# Reshaping a nanobody interface with the ATP synthase epsilon chain

The target is the ATP synthase epsilon chain from Prochlorococcus marinus.

Target sequence: MSLTLRVLAPDQSVFDGTAEEVILPSTTGLIGILPGHISLVTALDIGVMRVRTNGAWNSIALMGGFAEVEADDVTVLVNGAELGDSIDATTAEAELEQAKAKVSQMEGQEPSTEKIKAQQTFNRARARVQATK

Starting nanobody, numbered sequentially along the chain: QVQLVESGGGLVQAGASLRLSCAASGSIDFSRAFMFGWYRQAPGKQRELVAAIQNTGGAINYADSVKGRFTISRDRAKNMVYLQMNSLKPEDTAVYYCNFKEYTPTDVDESWGQGTQVTVSS

Predicted starting complex, target first:
């Protein structure tokens, strides 16, 4: 038994194939999808999904979106996605440090568009680093 | 690591019922995502998922071949997982394994029991 998995960003399909198991970064927490899972639609956080194929786990960084599970078909529609293996870990770590510093500089400030953007940049950088591991 | 011990297997006639139990020991962080599963392996075949129950949301999976006949359940207080098997058929004959998975952003930690034999005669 297997799942059909598609991970779709606005301009490309990042993954299209079969999977044994999928772990999704739902806004309610991590959820595991196995063959025979009930139908589900869920919002996804900026985070890492993991995909088991041929006994091995692979990671995909997701920039938020949603997922639908129906009859062993898993469709992940996201604002951006990167295969973990395609991410340069050293560059990702440096970007995370920069984003963390920016968020720290804004600590204690009133809510603003710039503060929100800084937090989102940090969340994206963190997800990209996590996906390389 | 969670340790698992299955029990409740045996030899029964077709149409009978059995209840498998899985005792889980070790530290389980109930604030983290985790899943218990029952898998089975018949001679000469690959191990297959029978049923699974997730901590998050209480979602339950069943293989098509057991839907309506088998029920997975959990006793959180006793750290037990059960598989109630009704209307057993000869094709249900297999070694049944309990499985535990804990999900993290970077890994999946997995534990297996030693298995319990279920044999269903016609």
């Amino acid at each position: 038994m297997s799942l059909t998995l598609r991970v779709l960003a606005p301009d490309q399909s990042v993954f299209d194939g079969t999977a044994e198991e999928v772990i999704l970064p739902s806004t309610t927490g991590l959820i595991g999808i196995l063959p025979g899972h009930i139908s589900l639609v869920t919002a996804l956080d900026i985070g890492v999904m993991r995909v088991r194929t041929n006994g091995a786990w692979n990671s995909i960084a997701l920039m938020g979106g949603f997922a639908e599970v129906e009859a062993d078909d898993v469709t992940v529609l996201v604002n951006g996605a990167e295969l973990g293996d395609s991410i340069d870990a050293t560059t990702a770590e440096a970007e995370l440090e920069q984003a963390k510093a920016k968020v720290s500089q804004m600590e204690g400030q009133e809510p603003s568009t710039e503060k929100i953007k800084a937090q989102q940049t940090f969340n994206r950088a963190r997800a990209r680093v996590q996906a390389t591991k | 690591q969670v340790q698992l011990v299955e029990s409740g297997g045996g030899l029964v006639q077709a149409g009978a019922s059995l209840r498998l139990s899985c005792a889980a020991s070790g530290s389980i962080d109930f604030s983290r995502a985790f899943m218990f599963g029952w898998y089975r392996q018949a001679p000469g075949k690959q191990r297959e998922l029978v049923a699974a129950i997730q901590n998050t949301g209480g979602a339950i999976n069943y293989a098509d071949s057991v839907k309506g006949r088998f029920t997975i359940s959990r006793d959180r207080a006793k750290n037990m997982v059960y598989l109630q098997m009704n209307s057993l058929k000869p094709e249900d004959t297999a070694v049944y394994y309990c499985n535990f998975k804990e999900y993290t952003p970077t890994d999946v930690d997995e534990s297996w029991g030693q298995g319990t034999q279920v044999t269903v005669s016609s």

All structures and effects described here come from computation, and none was measured in an experiment.

## CDR3 and its surroundings

The first variant is Pro105Asp, in the binder's CDR3, where the proline grazes target Leu30, Val48, Arg50 and Gln130. Computed binding goes down, so the starting design remains the incumbent, the best design so far. The variant cannot be placed reliably on the target. Proline may help shape the loop, or a carboxylate may sit poorly beside the nonpolar residues.

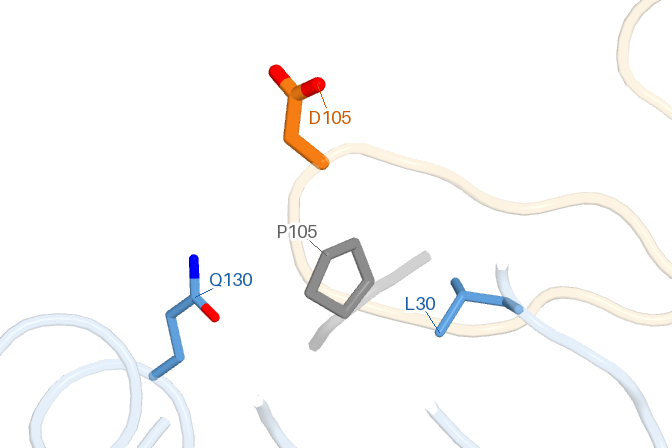
Pro105Asp laid onto the earlier design's pose near target Leu30 and Gln130, with the old side chain gray, the new one orange and target residues blue. Each close-up shows one of several predicted models, with close polar atoms joined by dashes; only those that persist from model to model count as bonds in the text.

Val108Ala shortens a CDR3 side chain that rests against target Trp57. This lowers computed binding, and valine stays. No dependable pose emerges, but a likely reason is that alanine's methyl group covers too little of the tryptophan ring.

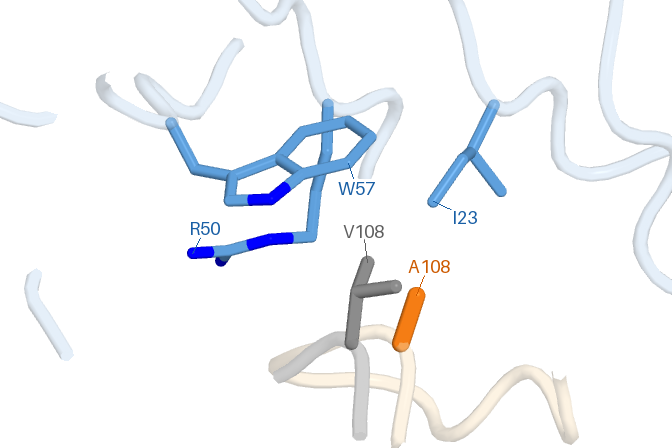
Val108Ala beside target Ile23, Arg50 and Trp57.

Ala59Lys/Lys101Arg changes two loops. Ala59 in CDR2 lightly contacts target His37, while Lys101 in CDR3 forms a salt bridge with target Glu21 and lies near the like charge of target Arg52. Computed binding falls steeply, and the pair is discarded. The bound arrangement is uncertain. A long, charged lysine may fit poorly beside His37, though this variant cannot separate the two substitutions.

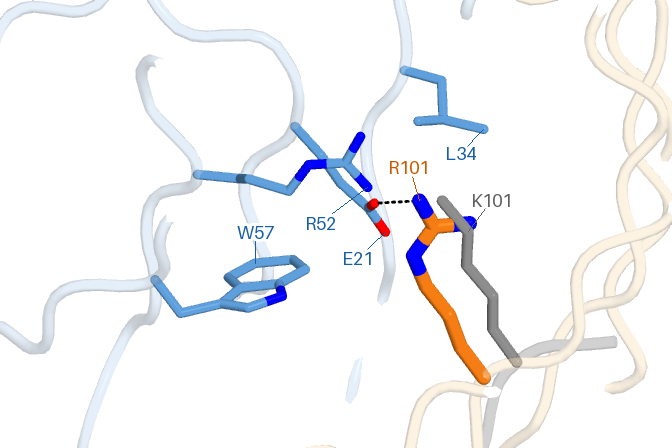
Lys101Arg with target Glu21, Leu34, Arg52 and Trp57.

## Around the target strand from Gly29 to Gly32

Thr56Val replaces a hydroxyl with a methyl group in CDR2, where the threonine brushes target Thr28, Leu30 and Ile31. Computed binding goes up, and the variant becomes the incumbent. The valine makes no persistent contact with the target, so contacts do not explain the gain. A nonpolar side chain may simply be easier to accommodate near this hydrophobic stretch.

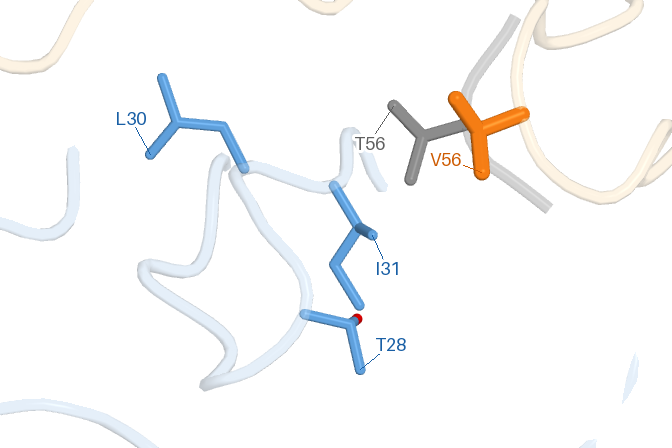
Thr56Val near target Thr28, Leu30 and Ile31.

Next comes Gln54Glu/Tyr103His. Gln54 in CDR2 hydrogen-bonds to the backbone of target Gly32 and to target His37. Tyr103 in CDR3 hydrogen-bonds to target Glu21 and lies against target Ile23 and Gly32. The result is a large drop in computed binding, and neither substitution is kept. There is no trustworthy pose to inspect. Glutamate lacks glutamine's hydrogen-bond donor, and histidine offers less reach and nonpolar surface than tyrosine, so either could contribute.

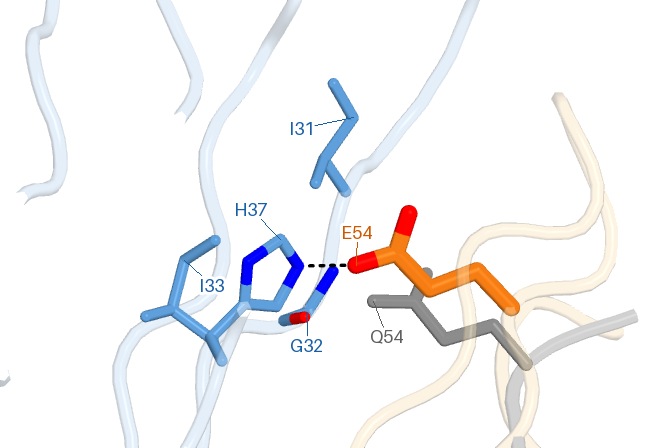
Gln54Glu with target Ile31, Gly32, Ile33 and His37.

Tyr103Asn changes the tyrosine alone, removing the side chain that meets target Glu21, Ile23 and Gly32. Computed binding declines, and the incumbent stands. Asparagine instead contacts target Leu30 and hydrogen-bonds to target Arg50. Binder Phe34 settles against target Ile23, Leu30 and Gly32, while binder Thr106 loses its backbone hydrogen bond to Arg50. The rearrangement apparently cannot make up for losing a large side chain on this nonpolar patch.

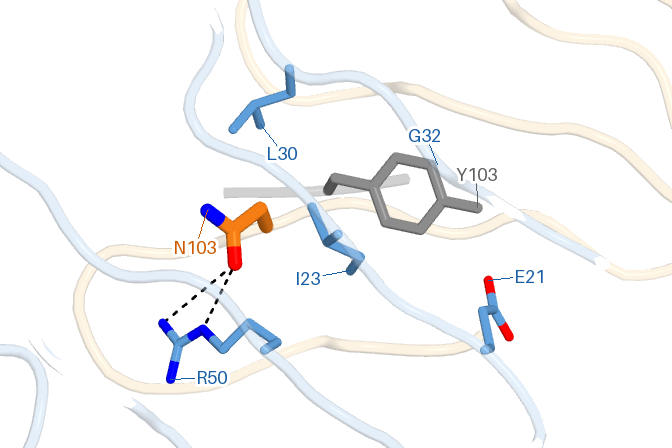
Tyr103Asn among target Glu21, Ile23, Leu30, Gly32 and Arg50.

In CDR1, Ala33Ser adds a hydroxyl to a residue that sits against target Leu30. Computed binding rises, and Ser33 joins Val56 in the incumbent. Serine keeps the contact and adds a hydrogen bond to the Leu30 backbone. Binder Val56 now meets target Thr28, Gly29 and Ile31, although the bond from binder Thr106 to target Arg50 is lost. The likely benefit is a polar anchor that takes up little extra room.

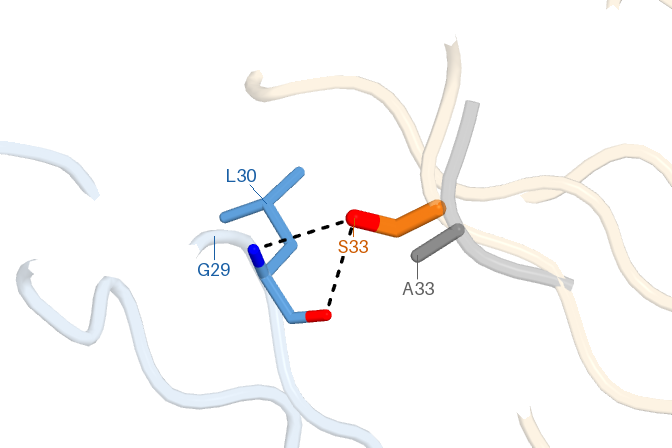
Ala33Ser next to target Gly29 and Leu30.

## The CDR3 edge near target Arg50

Asp107Tyr puts an aromatic ring in place of a CDR3 carboxylate that only skims target Arg50. Computed binding is essentially unchanged, so aspartate is retained. Tyrosine makes similarly faint contact, and the backbone bond from binder Thr106 to Arg50 returns. Position 107 seems too peripheral for this exchange to matter much.

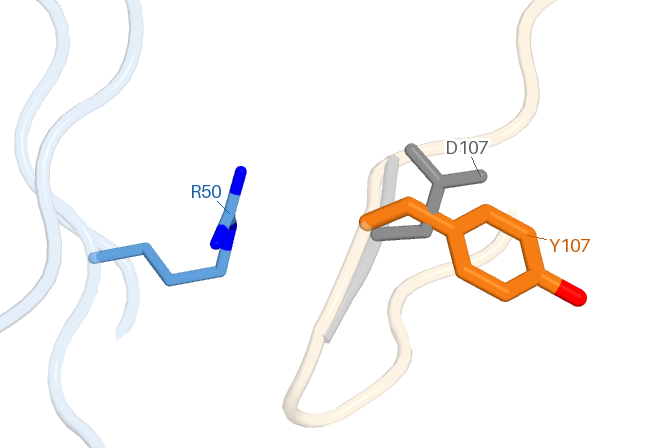
Asp107Tyr beside target Arg50.

## CDR2 and CDR1 along the target's strand and loops

Ala59Gly/Asn61Ser trims two CDR2 side chains. Both lean on target His37, and Asn61 also hydrogen-bonds to the backbone of target Pro35. Computed binding goes up, and both substitutions are carried forward. The smaller residues make only glancing contacts, but backbone-to-backbone hydrogen bonds now link binder Ile60 to target Ile38 and binder Tyr62 to target Gly36. Binder Gln54 also gains contact with target Ile31. Less bulk probably lets the main chains approach each other, an effect that can be credited only to the pair.

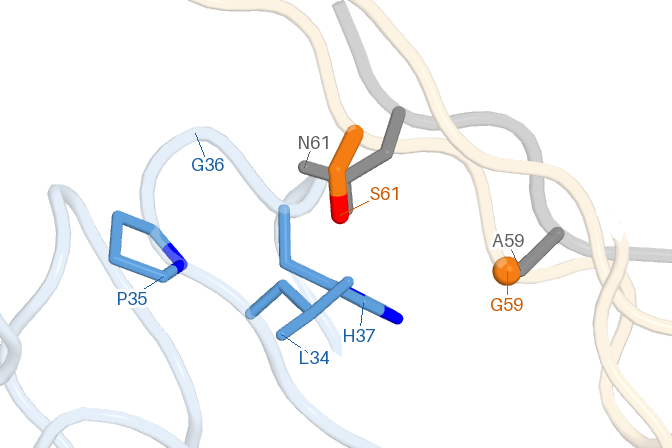
Ala59Gly/Asn61Ser along target Leu34, Pro35, Gly36 and His37.

In Phe30Glu/Gly57Leu, the binder's CDR1 phenylalanine has no lasting target contact, and its CDR2 glycine just reaches target Ile31. The pair raises computed binding and becomes part of the incumbent. Leu57 nestles against target Thr28, Ile31 and Thr42, whereas Glu30 finds no steady partner. Binder Gln54 gains a hydrogen bond to target His37, and binder Val56 trades target Thr28 for Leu30. The leucine's added packing is the most visible explanation, but neither substitution is tested alone.

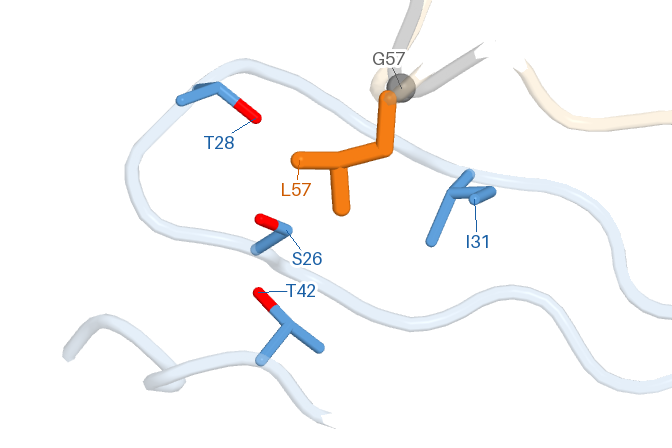
Gly57Leu with target Ser26, Thr28, Ile31 and Thr42.

Ser33Phe/Met35Ala enlarges one CDR1 residue and shrinks another. Ser33 touches target Leu30 and bonds to its backbone, while Met35 covers target Gly32 and Leu34. Computed binding goes down sharply, and the variant is set aside. The binder shifts, leaving Phe33 without a stable contact and Ala35 scarcely reaching Leu34. Binder Leu49 lets go of Leu34, and binder Gln54 of target Ile31 and Gly32. New contacts from binder Phe34 and Gln46 do not compensate. Crowding at 33, lost packing at 35, or both may cause the shift.

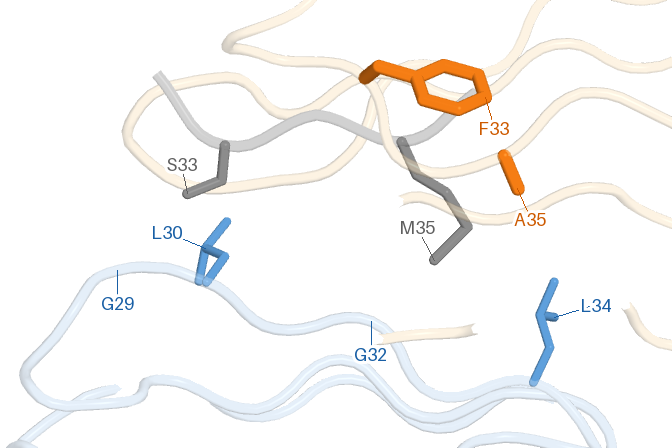
Ser33Phe/Met35Ala with target Gly29, Leu30, Gly32 and Leu34.

## CDR3 at target Glu21 and Ile23

Lys101Arg/Tyr103Leu alters the lysine that pairs with target Glu21 and the tyrosine that bonds to Glu21 while covering target Ile23, Leu30 and Gly32. Computed binding holds about level, and the incumbent is unchanged. Arginine preserves the salt bridge, still close to target Arg52. Leucine stays against Ile23 and Leu30 without the hydrogen bond.

Unless the two effects cancel, nonpolar bulk seems to matter more than the hydroxyl at 103, which fits the decline with asparagine. Arginine's tolerance here also makes Ala59Lys the likelier cause of the drop with Ala59Lys/Lys101Arg.

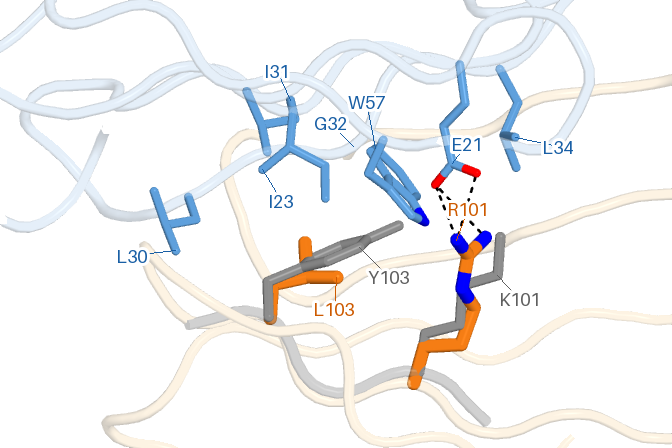
Lys101Arg/Tyr103Leu near target Glu21, Ile23, Leu30 and Gly32.

## The CDR2 face and the tip of CDR3

Ala52Val/Ser61Arg adds bulk at two CDR2 positions. Ala52 grazes target Leu34, and Ser61 lies loosely along the target loop from Leu34 to His37. Computed binding plunges, and both small residues stay. The variant has no reliable pose. Either larger side chain could plausibly block the close approach of the main chains.

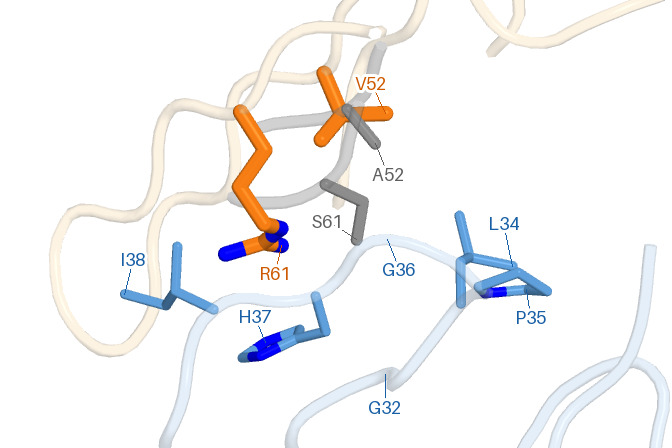
Ala52Val/Ser61Arg near target Leu34, Pro35, Gly36, His37 and Ile38.

Val56Thr/Leu57Asp makes two CDR2 residues more polar. Val56 rests on target Gly29, Leu30 and Ile31, and Leu57 on target Thr28, Ile31 and Thr42. Computed binding goes down, so the pair is not adopted. Thr56 only brushes Thr28, Leu30 and Ile31, and Asp57 makes faint contact with target Ile31 and Leu40. This surface appears to reward nonpolar packing, in line with the earlier gains involving these positions.

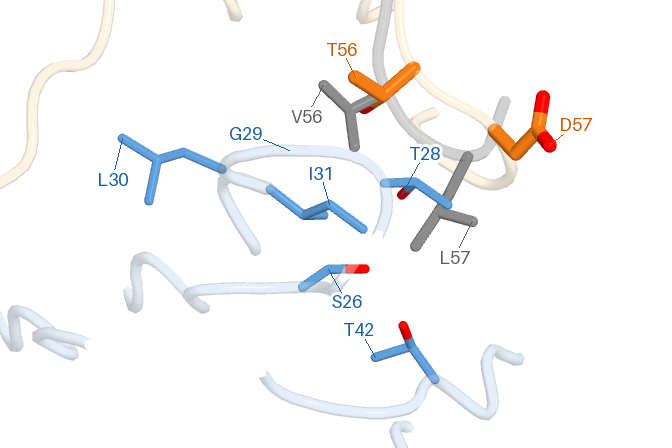
Val56Thr/Leu57Asp with target Thr28, Gly29, Leu30, Ile31 and Thr42.

Ala52Ile changes only the CDR2 alanine at the edge of target Leu34. A large fall in computed binding follows, and alanine is kept. Isoleucine does pack against Leu34, but binder Gln54 loses its contact with target Ile31. That loss hardly explains so large an effect. A branched side chain may disturb the seating of CDR2, which would also fit the variant carrying valine here.

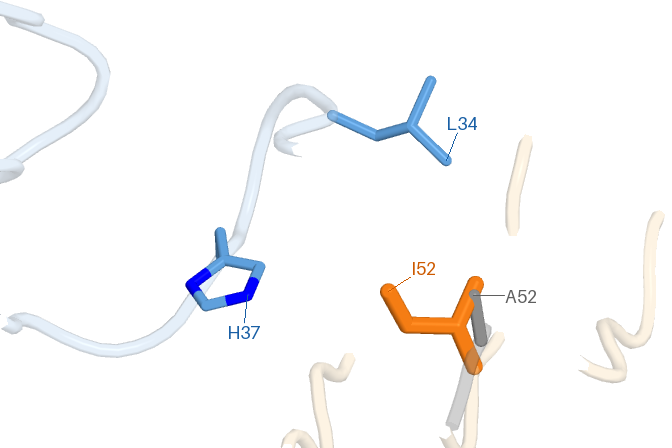
Ala52Ile beside target Leu34 and His37.

Gly58Arg/Pro105Gly replaces a CDR2 glycine that skims target Ile38 and the CDR3 proline, which now rests on target Gln130. Computed binding decreases, leaving the incumbent in place. Arg58 gets no firmer hold on Ile38, and Gly105 merely grazes target Leu30.

Nearby contacts reshuffle. Binder Gln54 gives up target Ile31 and His37 while packing against Gly32, and binder Val56 loses target Leu30. Binder Leu57 reaches target Leu40, and binder Thr106 regains its bond to target Arg50. Both variants lacking Pro105 fare worse, suggesting that its ring supports the loop, though Gly58Arg may share the blame.

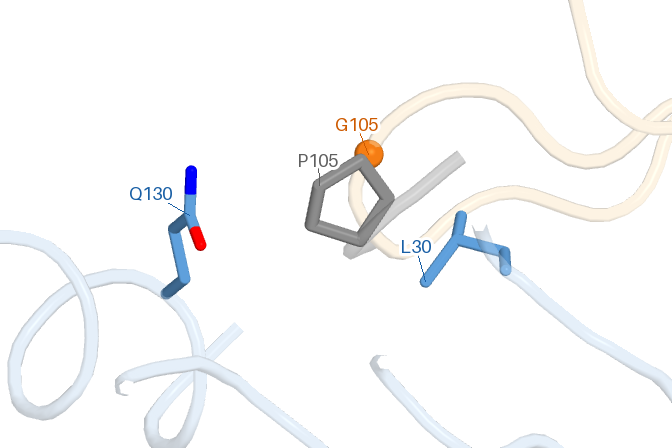
Pro105Gly near target Leu30 and Gln130.

## The whole interface

The best design overall is Phe30Glu/Ala33Ser/Thr56Val/Gly57Leu/Ala59Gly/Asn61Ser. Its computed binding is far above that of the starting nanobody, and its interface is predicted with confidence.

Final sequence: QVQLVESGGGLVQAGASLRLSCAASGSIDESRSFMFGWYRQAPGKQRELVAAIQNVLGGISYADSVKGRFTISRDRAKNMVYLQMNSLKPEDTAVYYCNFKEYTPTDVDESWGQGTQVTVSS

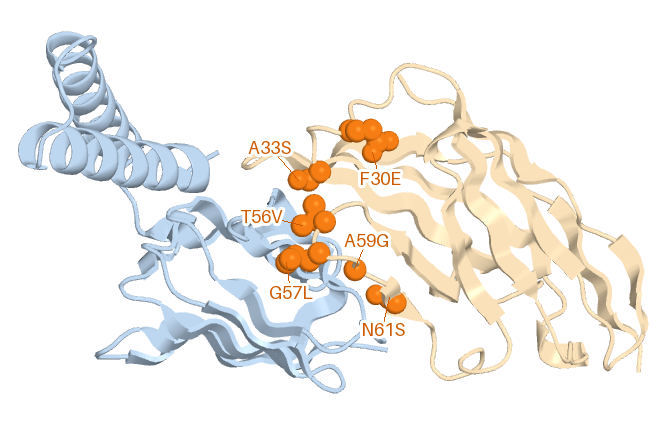
The final complex, with the target pale blue, the binder pale orange and side chains that differ from the start as orange spheres.

The predictions favor a binder that covers the target's nonpolar surface while reaching its exposed backbone. Around the target strand from Gly29 to Gly32, that means hydrophobic side chains at binder positions 56 and 57, a small hydrogen-bonding serine at 33 and glutamine at 54. Binder Met35 and Leu49 cover target Leu34. Small residues are favored at binder positions 52, 59 and 61, probably because they let the backbone at 60 and 62 pair with target Ile38 and Gly36.

In CDR3, the favored design keeps a positive charge at 101 for target Glu21, a large hydrophobic or aromatic residue at 103 for target Ile23 and Leu30, proline at 105, and valine at 108 against target Trp57. Binder positions 30 and 107 contribute little direct contact.

The predictions argue against branching at binder position 52, a small polar residue at 103, aspartate at 105 and trimming Val108. On the less certain evidence of paired substitutions, they also disfavor long, positively charged side chains at 58, 59 or 61, acidic ones at 54 or 57, and a bulky residue at 33 combined with a shortened one at 35.